The target is an arthropod peptidase C1A papain C-terminal domain-containing protein.

Target sequence: MFLLQDGYCHVDNVTLVTTIKDWVDVTPNNEIALRLAIFKYGPVSVVIDASQKSFSFYSHGVYFEPNCKNKIYQMNHAVLVVGYGTFNGQRYWLVKNSWSNRWGNDGYVLMSSRDNNCGVENAPAYVLI

Starting minibinder: SSEEEEINEENSEKLLAEFRKALRKGKIKNLKEYKKYKKKLFAKYPLSKKYKKRALFLMKQFAKQRDPNMLSEEEQQ

This is the structural model for those sequences.
Amino acid sequence: MFLLQDGYCHVDNVTLVTTIKDWVDVTPNNEIALRLAIFKYGPVSVVIDASQKSFSFYSHGVYFEPNCKNKIYQMNHAVLVVGYGTFNGQRYWLVKNSWSNRWGNDGYVLMSSRDNNCGVENAPAYVLI
Amino acid sequence: SSEEEEINEENSEKLLAEFRKALRKGKIKNLKEYKKYKKKLFAKYPLSKKYKKRALFLMKQFAKQRDPNMLSEEEQQ
């Protein structure tokens, strides 16, 4: 867990595990709760709206899409939040996409936390090993 | 219609909330229980084809969030 520049946290490694002891829902629609969960427990599973064309063409910077849906029943893609931070005054979630390391920025996207853009905060969950 | 859309949205939200609650309470721990709850909830909260497909995707993701091994490869397709 790192706080280096502008108060960010990036989890370095994500390990798939075969044994689950428990799971925890993170308080929905709560940016602070999600940051704390990432800080304390590492990667957090979320669902997002990835249907906007701008998401498919993402390459760098902080992604904010005004047309992104943010209601739970509108979510259509599952991803992993592995960090958070601030870049040029924009708060973001560091998201590992499930497509390819050739998509986005080596398979990652910085997703703006503004107004729960694309629903990142709708239904976060993590597991305890 | 606008009314039909609102009904589907309300039903989707209720269905997903009830499904996540069942997961949290440990009522869905394996594939058999997942299939039983899936059938029950779609019967309780009717949805158009579009909304049913999306709800099905989300239920699969929430189940996998709890236990990556809960669903068979066929069910995940």

All structures and binding outcomes here are computed predictions rather than measurements.

## Trial 1

R20Y + R66Y is predicted to bind much more weakly than the starting design. In binder helix 1, R20 forms a salt bridge with target D25; in helix 3, R66 rests against target W23. Tyrosine cannot supply the charge for that bridge, but the variant has no reliable docked position, so the cause is uncertain.

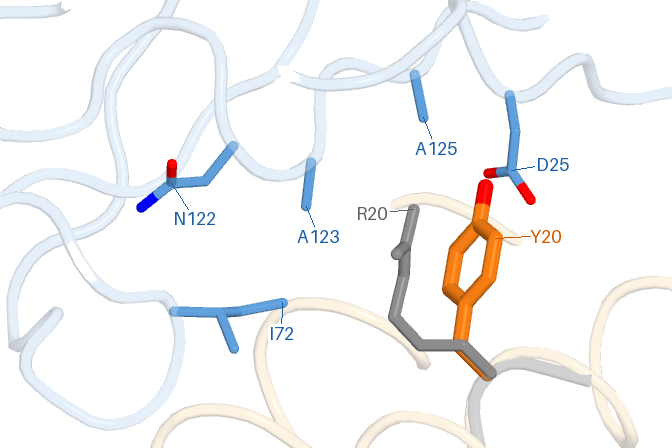
R20Y on the earlier pose near target D25 and A123, with the old side chain gray, the new orange and target residues blue. In every panel, a dashed line is a polar contact in that particular model; a bond that most other predictions lack is treated as absent in the text.

## Trial 2

L58H + Q65R + P68L is expected to reduce affinity sharply, and the complex becomes uncertain. Binder L58, in helix 3, lies against target V47, Y73 and M75, a hydrophobic patch that may suit polar histidine poorly. The changes also replace Q65, which hydrogen-bonds to target S45, and loop residue P68, which touches target I20.

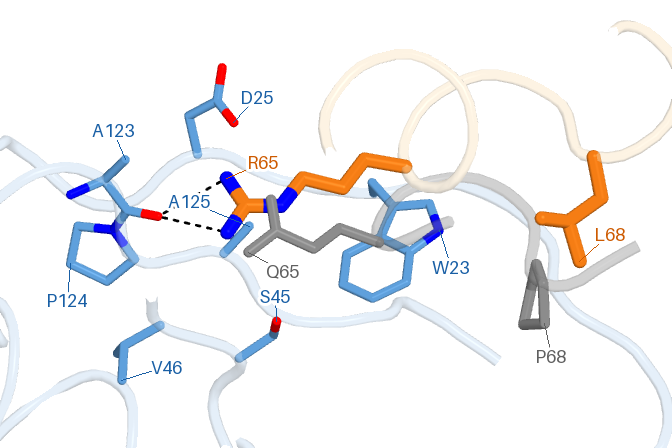
Q65R and P68L near target W23, S45 and A123.

## Trial 3

With E13K + R66K, predicted binding is far weaker. Binder K13 leans on target Y73, which E13 only grazes, but K66 gives up arginine's contact with target W23. Binder E9 and S12 also leave Y73, and the bridge from binder R20 to target D25 opens. Contacts gained elsewhere apparently do not compensate.

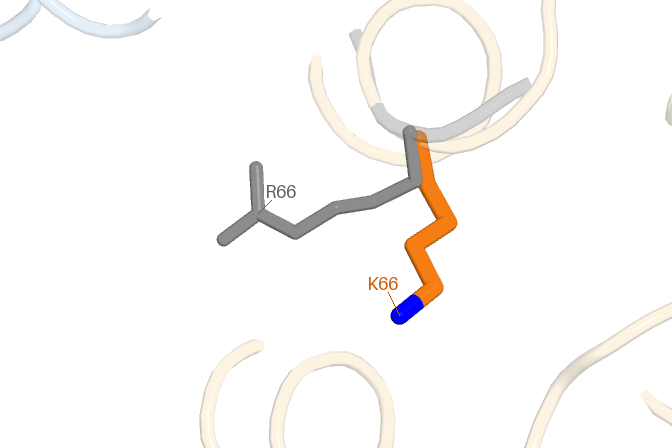
R66K, with the old binder laid onto the new pose and no target residue close enough to draw.

## Trial 4

E9K + L16V + L23K is expected to reduce affinity greatly. All lie in binder helix 1, where E9 and L16 touch target Y73 and L23 just brushes target W23. The changes reverse a charge, shorten one leucine and put a charge in place of another. Without a dependable pose, their effects cannot be separated.

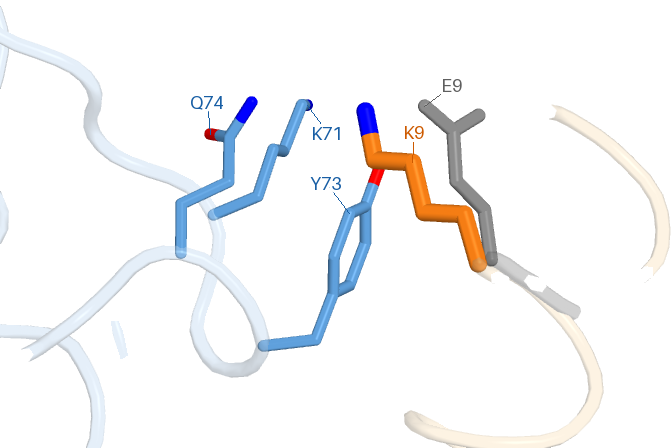
E9K on the earlier pose near target K71, Y73 and Q74.

## Trial 5

The E13Y + F62W variant is predicted to bind far more weakly, with no clear placement on the target. Binder F62 fits against target V47, I72 and A123, where tryptophan may be too bulky. The new tyrosine, at a position beside target Y73, could also be responsible.

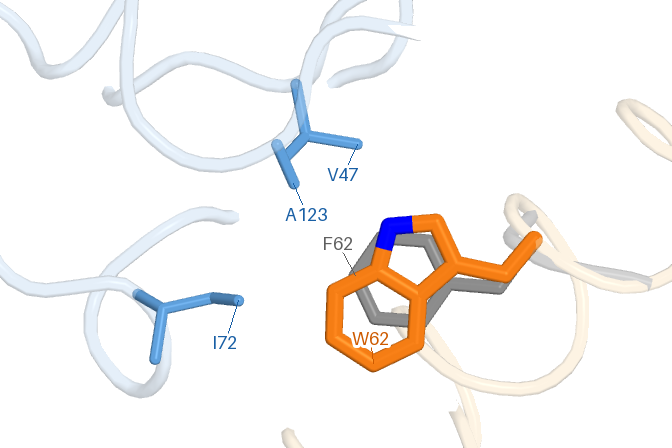
F62W on the earlier pose near target V47, I72 and A123.

## Trial 6

K49A + Q65R is expected to enhance affinity and becomes the running best. Binder position 49 has no lasting target contact before or after. At 65, glutamine's hydrogen bonds to target S45 give way to an arginine that bonds to the backbone of target A123 and lies along A125, while binder F62 leaves target V47.

Arginine's long reach and hydrogen-bond donors plausibly explain the gain, though K49A may contribute. Q65R also appears in trial 2, so its companions there are the likelier problem.

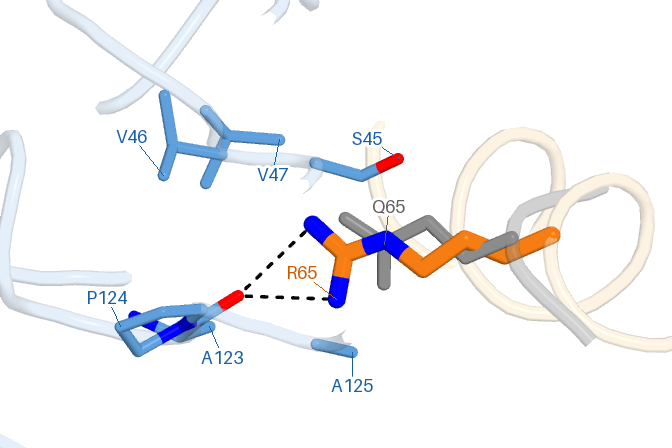
Q65R near target S45, A123 and A125.

## Trial 7

L58F + F62R is predicted to bind much more weakly than the running best, and the model cannot place it with confidence. Phenylalanine may crowd the space binder L58 fills beside target V47, Y73 and M75. Arginine at 62 puts a charge where a nonpolar ring meets target A123.

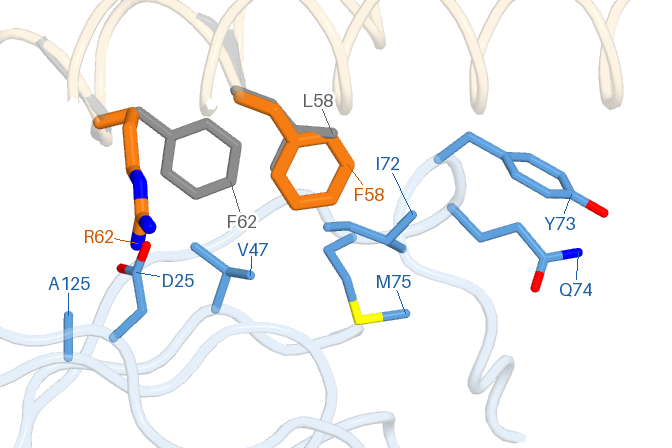
L58F and F62R on the earlier pose near target V47, I72, Y73 and M75.

## Trial 8

For Q61M + R65K, the expected loss of affinity is large. In binder helix 3, M61 keeps glutamine's contact with target A78 and adds V47. K65 bonds to target S45, abandoning A123 and A125. Lysine preserves the charge, so the shape of arginine's tip may matter, though methionine could also be the cost.

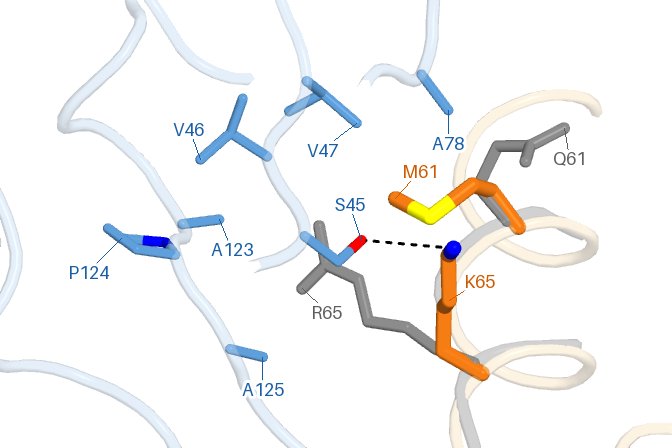
R65K and Q61M near target S45, V47, A78 and A123.

## Trial 9

E9V + E13W is expected to reduce affinity substantially. Both binder positions still touch target Y73, and the tryptophan also reaches I72. However, binder R20 and R24 lose their salt bridges to target D25, and binder L58 leaves target M75. Added hydrophobic bulk may shift the binder at the expense of its other contacts.

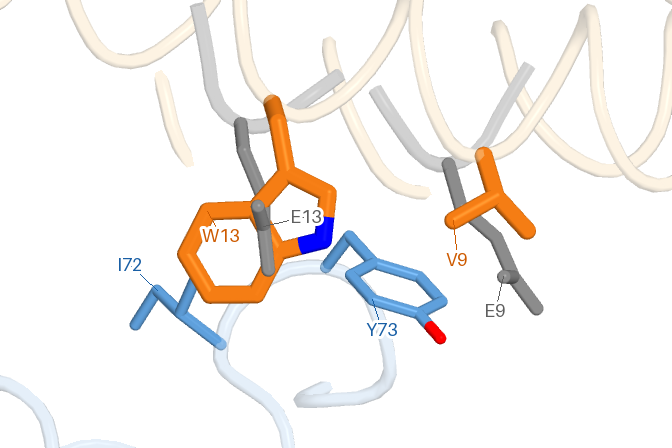
E13W and E9V beside target I72 and Y73.

## Trial 10

R54F + L58Y + R65F is predicted to bind far more weakly and yields no trustworthy pose. Binder R54 and R65 hydrogen-bond to the target backbone at Q74 and A123, respectively, which a phenylalanine side chain cannot do. Tyrosine also makes binder position 58 bulkier and more polar.

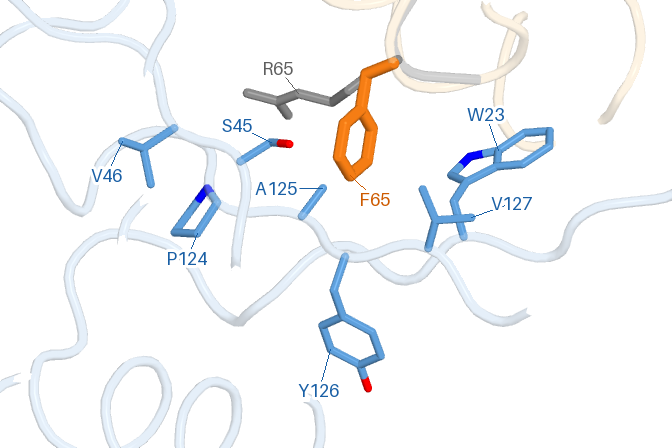
R65F on the earlier pose near target W23, S45 and A125.

## Trial 11

R54T + P68W is expected to reduce affinity. Binder T54 touches target Y73 but lacks arginine's backbone bond to Q74 and its contact with N76, probably because it is too short. Binder L58 loses target Y73 and M75, and R24 loses its bridge to target D25. The loop tryptophan finds no stable partner on the target.

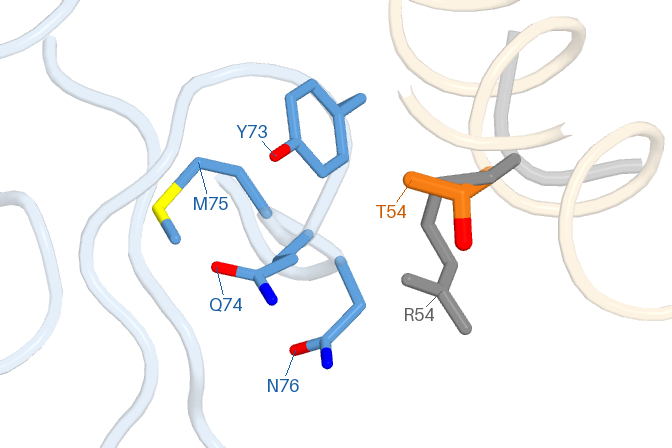
R54T near target Y73, Q74 and N76.

## Trial 12

L16V + R65E leaves predicted affinity about the same, so the running best stays. Binder V16 still meets target Y73. E65 trades target A123 and A125 for contact with W23 and a hydrogen bond to S45. Binder R20 loses its salt bridge, while R54 gains a bond to the backbone of target Y73. These shifts may offset each other, and position 65 evidently need not be positive.

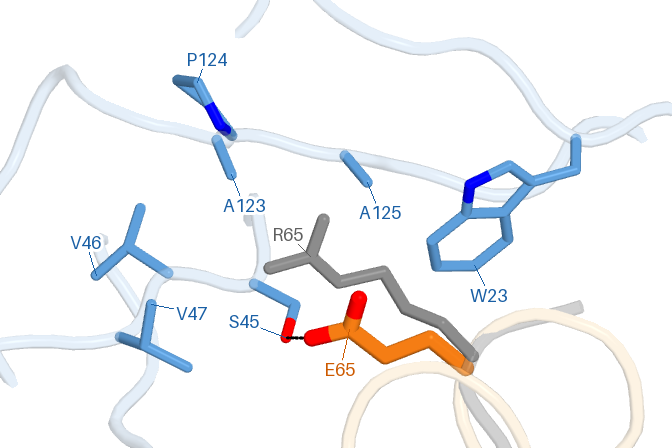
R65E near target W23, S45 and A123.

## Trial 13

With F57P + F62P, the binder is predicted to bind much more weakly, and its position is unresolved. The changes remove the rings that meet target N76 and H77 (binder F57) and A123 (binder F62). Proline also lacks the backbone NH that a helix needs, so helix 3 may be distorted.

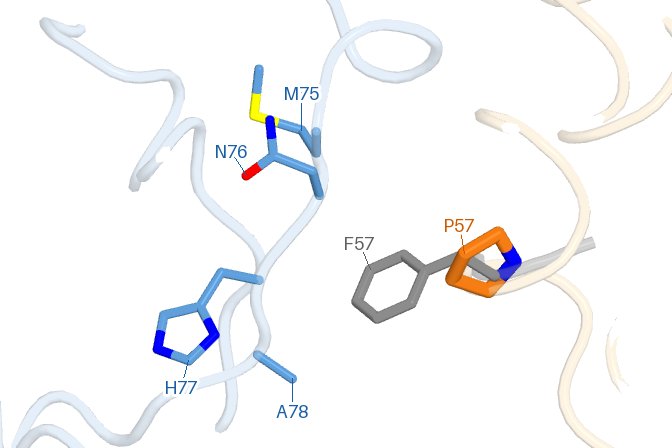
F57P on the earlier pose near target M75, N76, H77 and A78.

## Trial 14

Q61V + R66V is predicted to bind more tightly and is carried forward as the running best. Binder V61 keeps the contact with target A78, V66 keeps that with target W23, and R65 adds a hydrogen bond to target S45. Compact nonpolar side chains may cover these spots with less flexibility to lose, though neither change is tested alone.

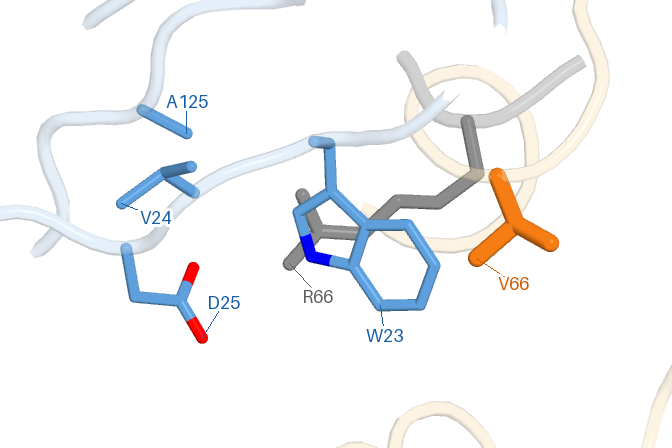
R66V near target W23, V24 and D25.

## Trial 15

R20K + R24K is expected to reduce affinity. Both binder arginines pair with target D25. K20 keeps its bridge and touches target W23, whereas K24 switches to W23, bonding to its backbone. Binder L16 and L58 both lose target Y73, suggesting that even charge-preserving changes can unseat a neighboring patch.

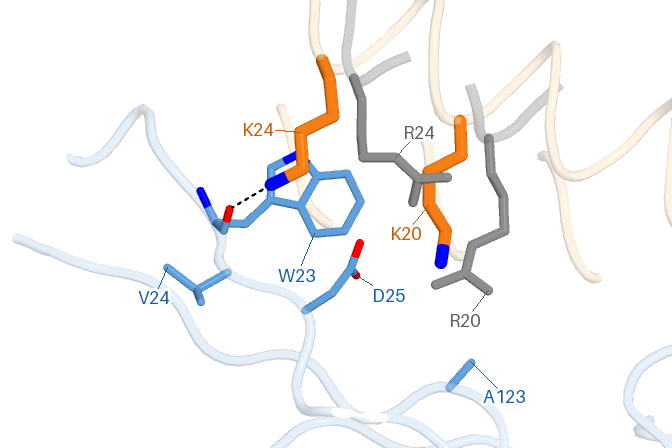
R20K and R24K near target W23 and D25.

## Trial 16

E5K + S48G makes little difference to predicted binding, and the running best is retained. Neither binder position, in helix 1 and a loop respectively, holds a contact with the target before or after, which fits the neutral result.

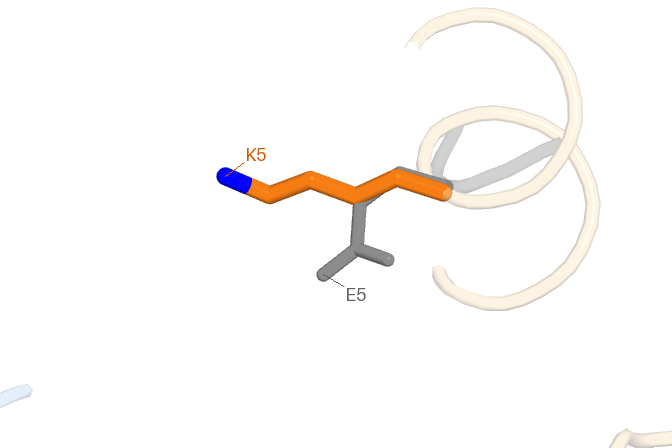
E5K, with no target residue near enough to be shown.

## Trial 17

E13K + L16F + E33D is expected to enhance affinity and becomes the running best. Binder F16 spans target I72 and Y73, where leucine meets only Y73. K13 keeps its position's contact with Y73, and D33, in helix 2, stays off the interface. Binder R54 gains a bond to the Y73 backbone, F57 reaches target V47, and R65 reaches target W23.

The broader ring at 16 is a plausible source of the gain, though it is not isolated. Binder E9 and S12 leave Y73 and R20 loses its bridge, just as in trial 3, so those losses alone do not explain that earlier result.

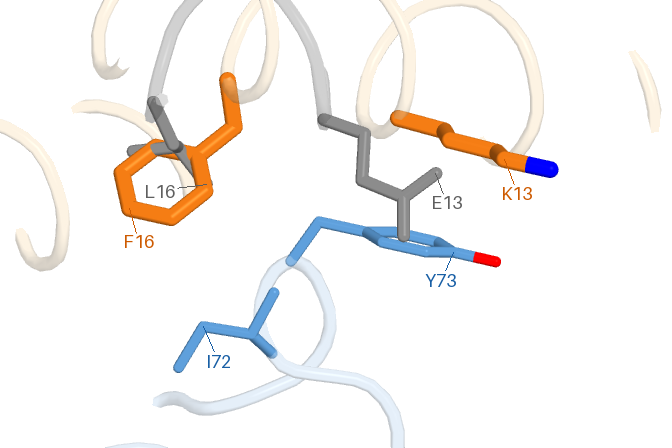
L16F and E13K beside target I72 and Y73.

## What the predictions favor

The best design overall carries E13K + L16F + E33D + K49A + Q61V + Q65R + R66V. It is predicted to bind far more tightly than the start, with a confidently modelled interface.

Final sequence: SSEEEEINEENSKKLFAEFRKALRKGKIKNLKDYKKYKKKLFAKYPLSAKYKKRALFLMKVFAKRVDPNMLSEEEQQ

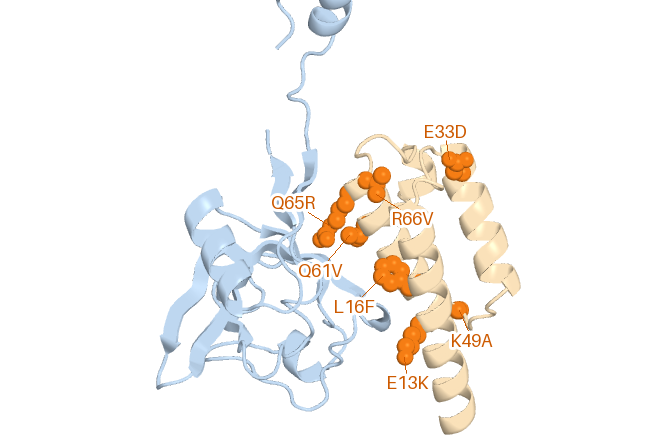
The final complex, with the target pale blue, the binder pale orange and side chains that differ from the start as orange spheres.

The predictions favor nonpolar cover around target I72 and Y73, supplied by binder F16, L58 and F62, with K13 alongside. Binder F57 spreads its ring across target V47 and M75 through A78. Long hydrogen-bond donors flank this core: binder R54 reaches the target backbone at Y73, and R65 at A123. Glutamate at 65 is tolerated alongside L16V, and valines at 61 and 66 are favored as a pair. Salt bridges to target D25 appear dispensable, since the final interface has none.

The predictions argue against prolines within helix 3, replacing L58 or F62 with larger or polar residues, and losing arginine's reach at 54. Each is tested only alongside other changes, so these cautions are inferences.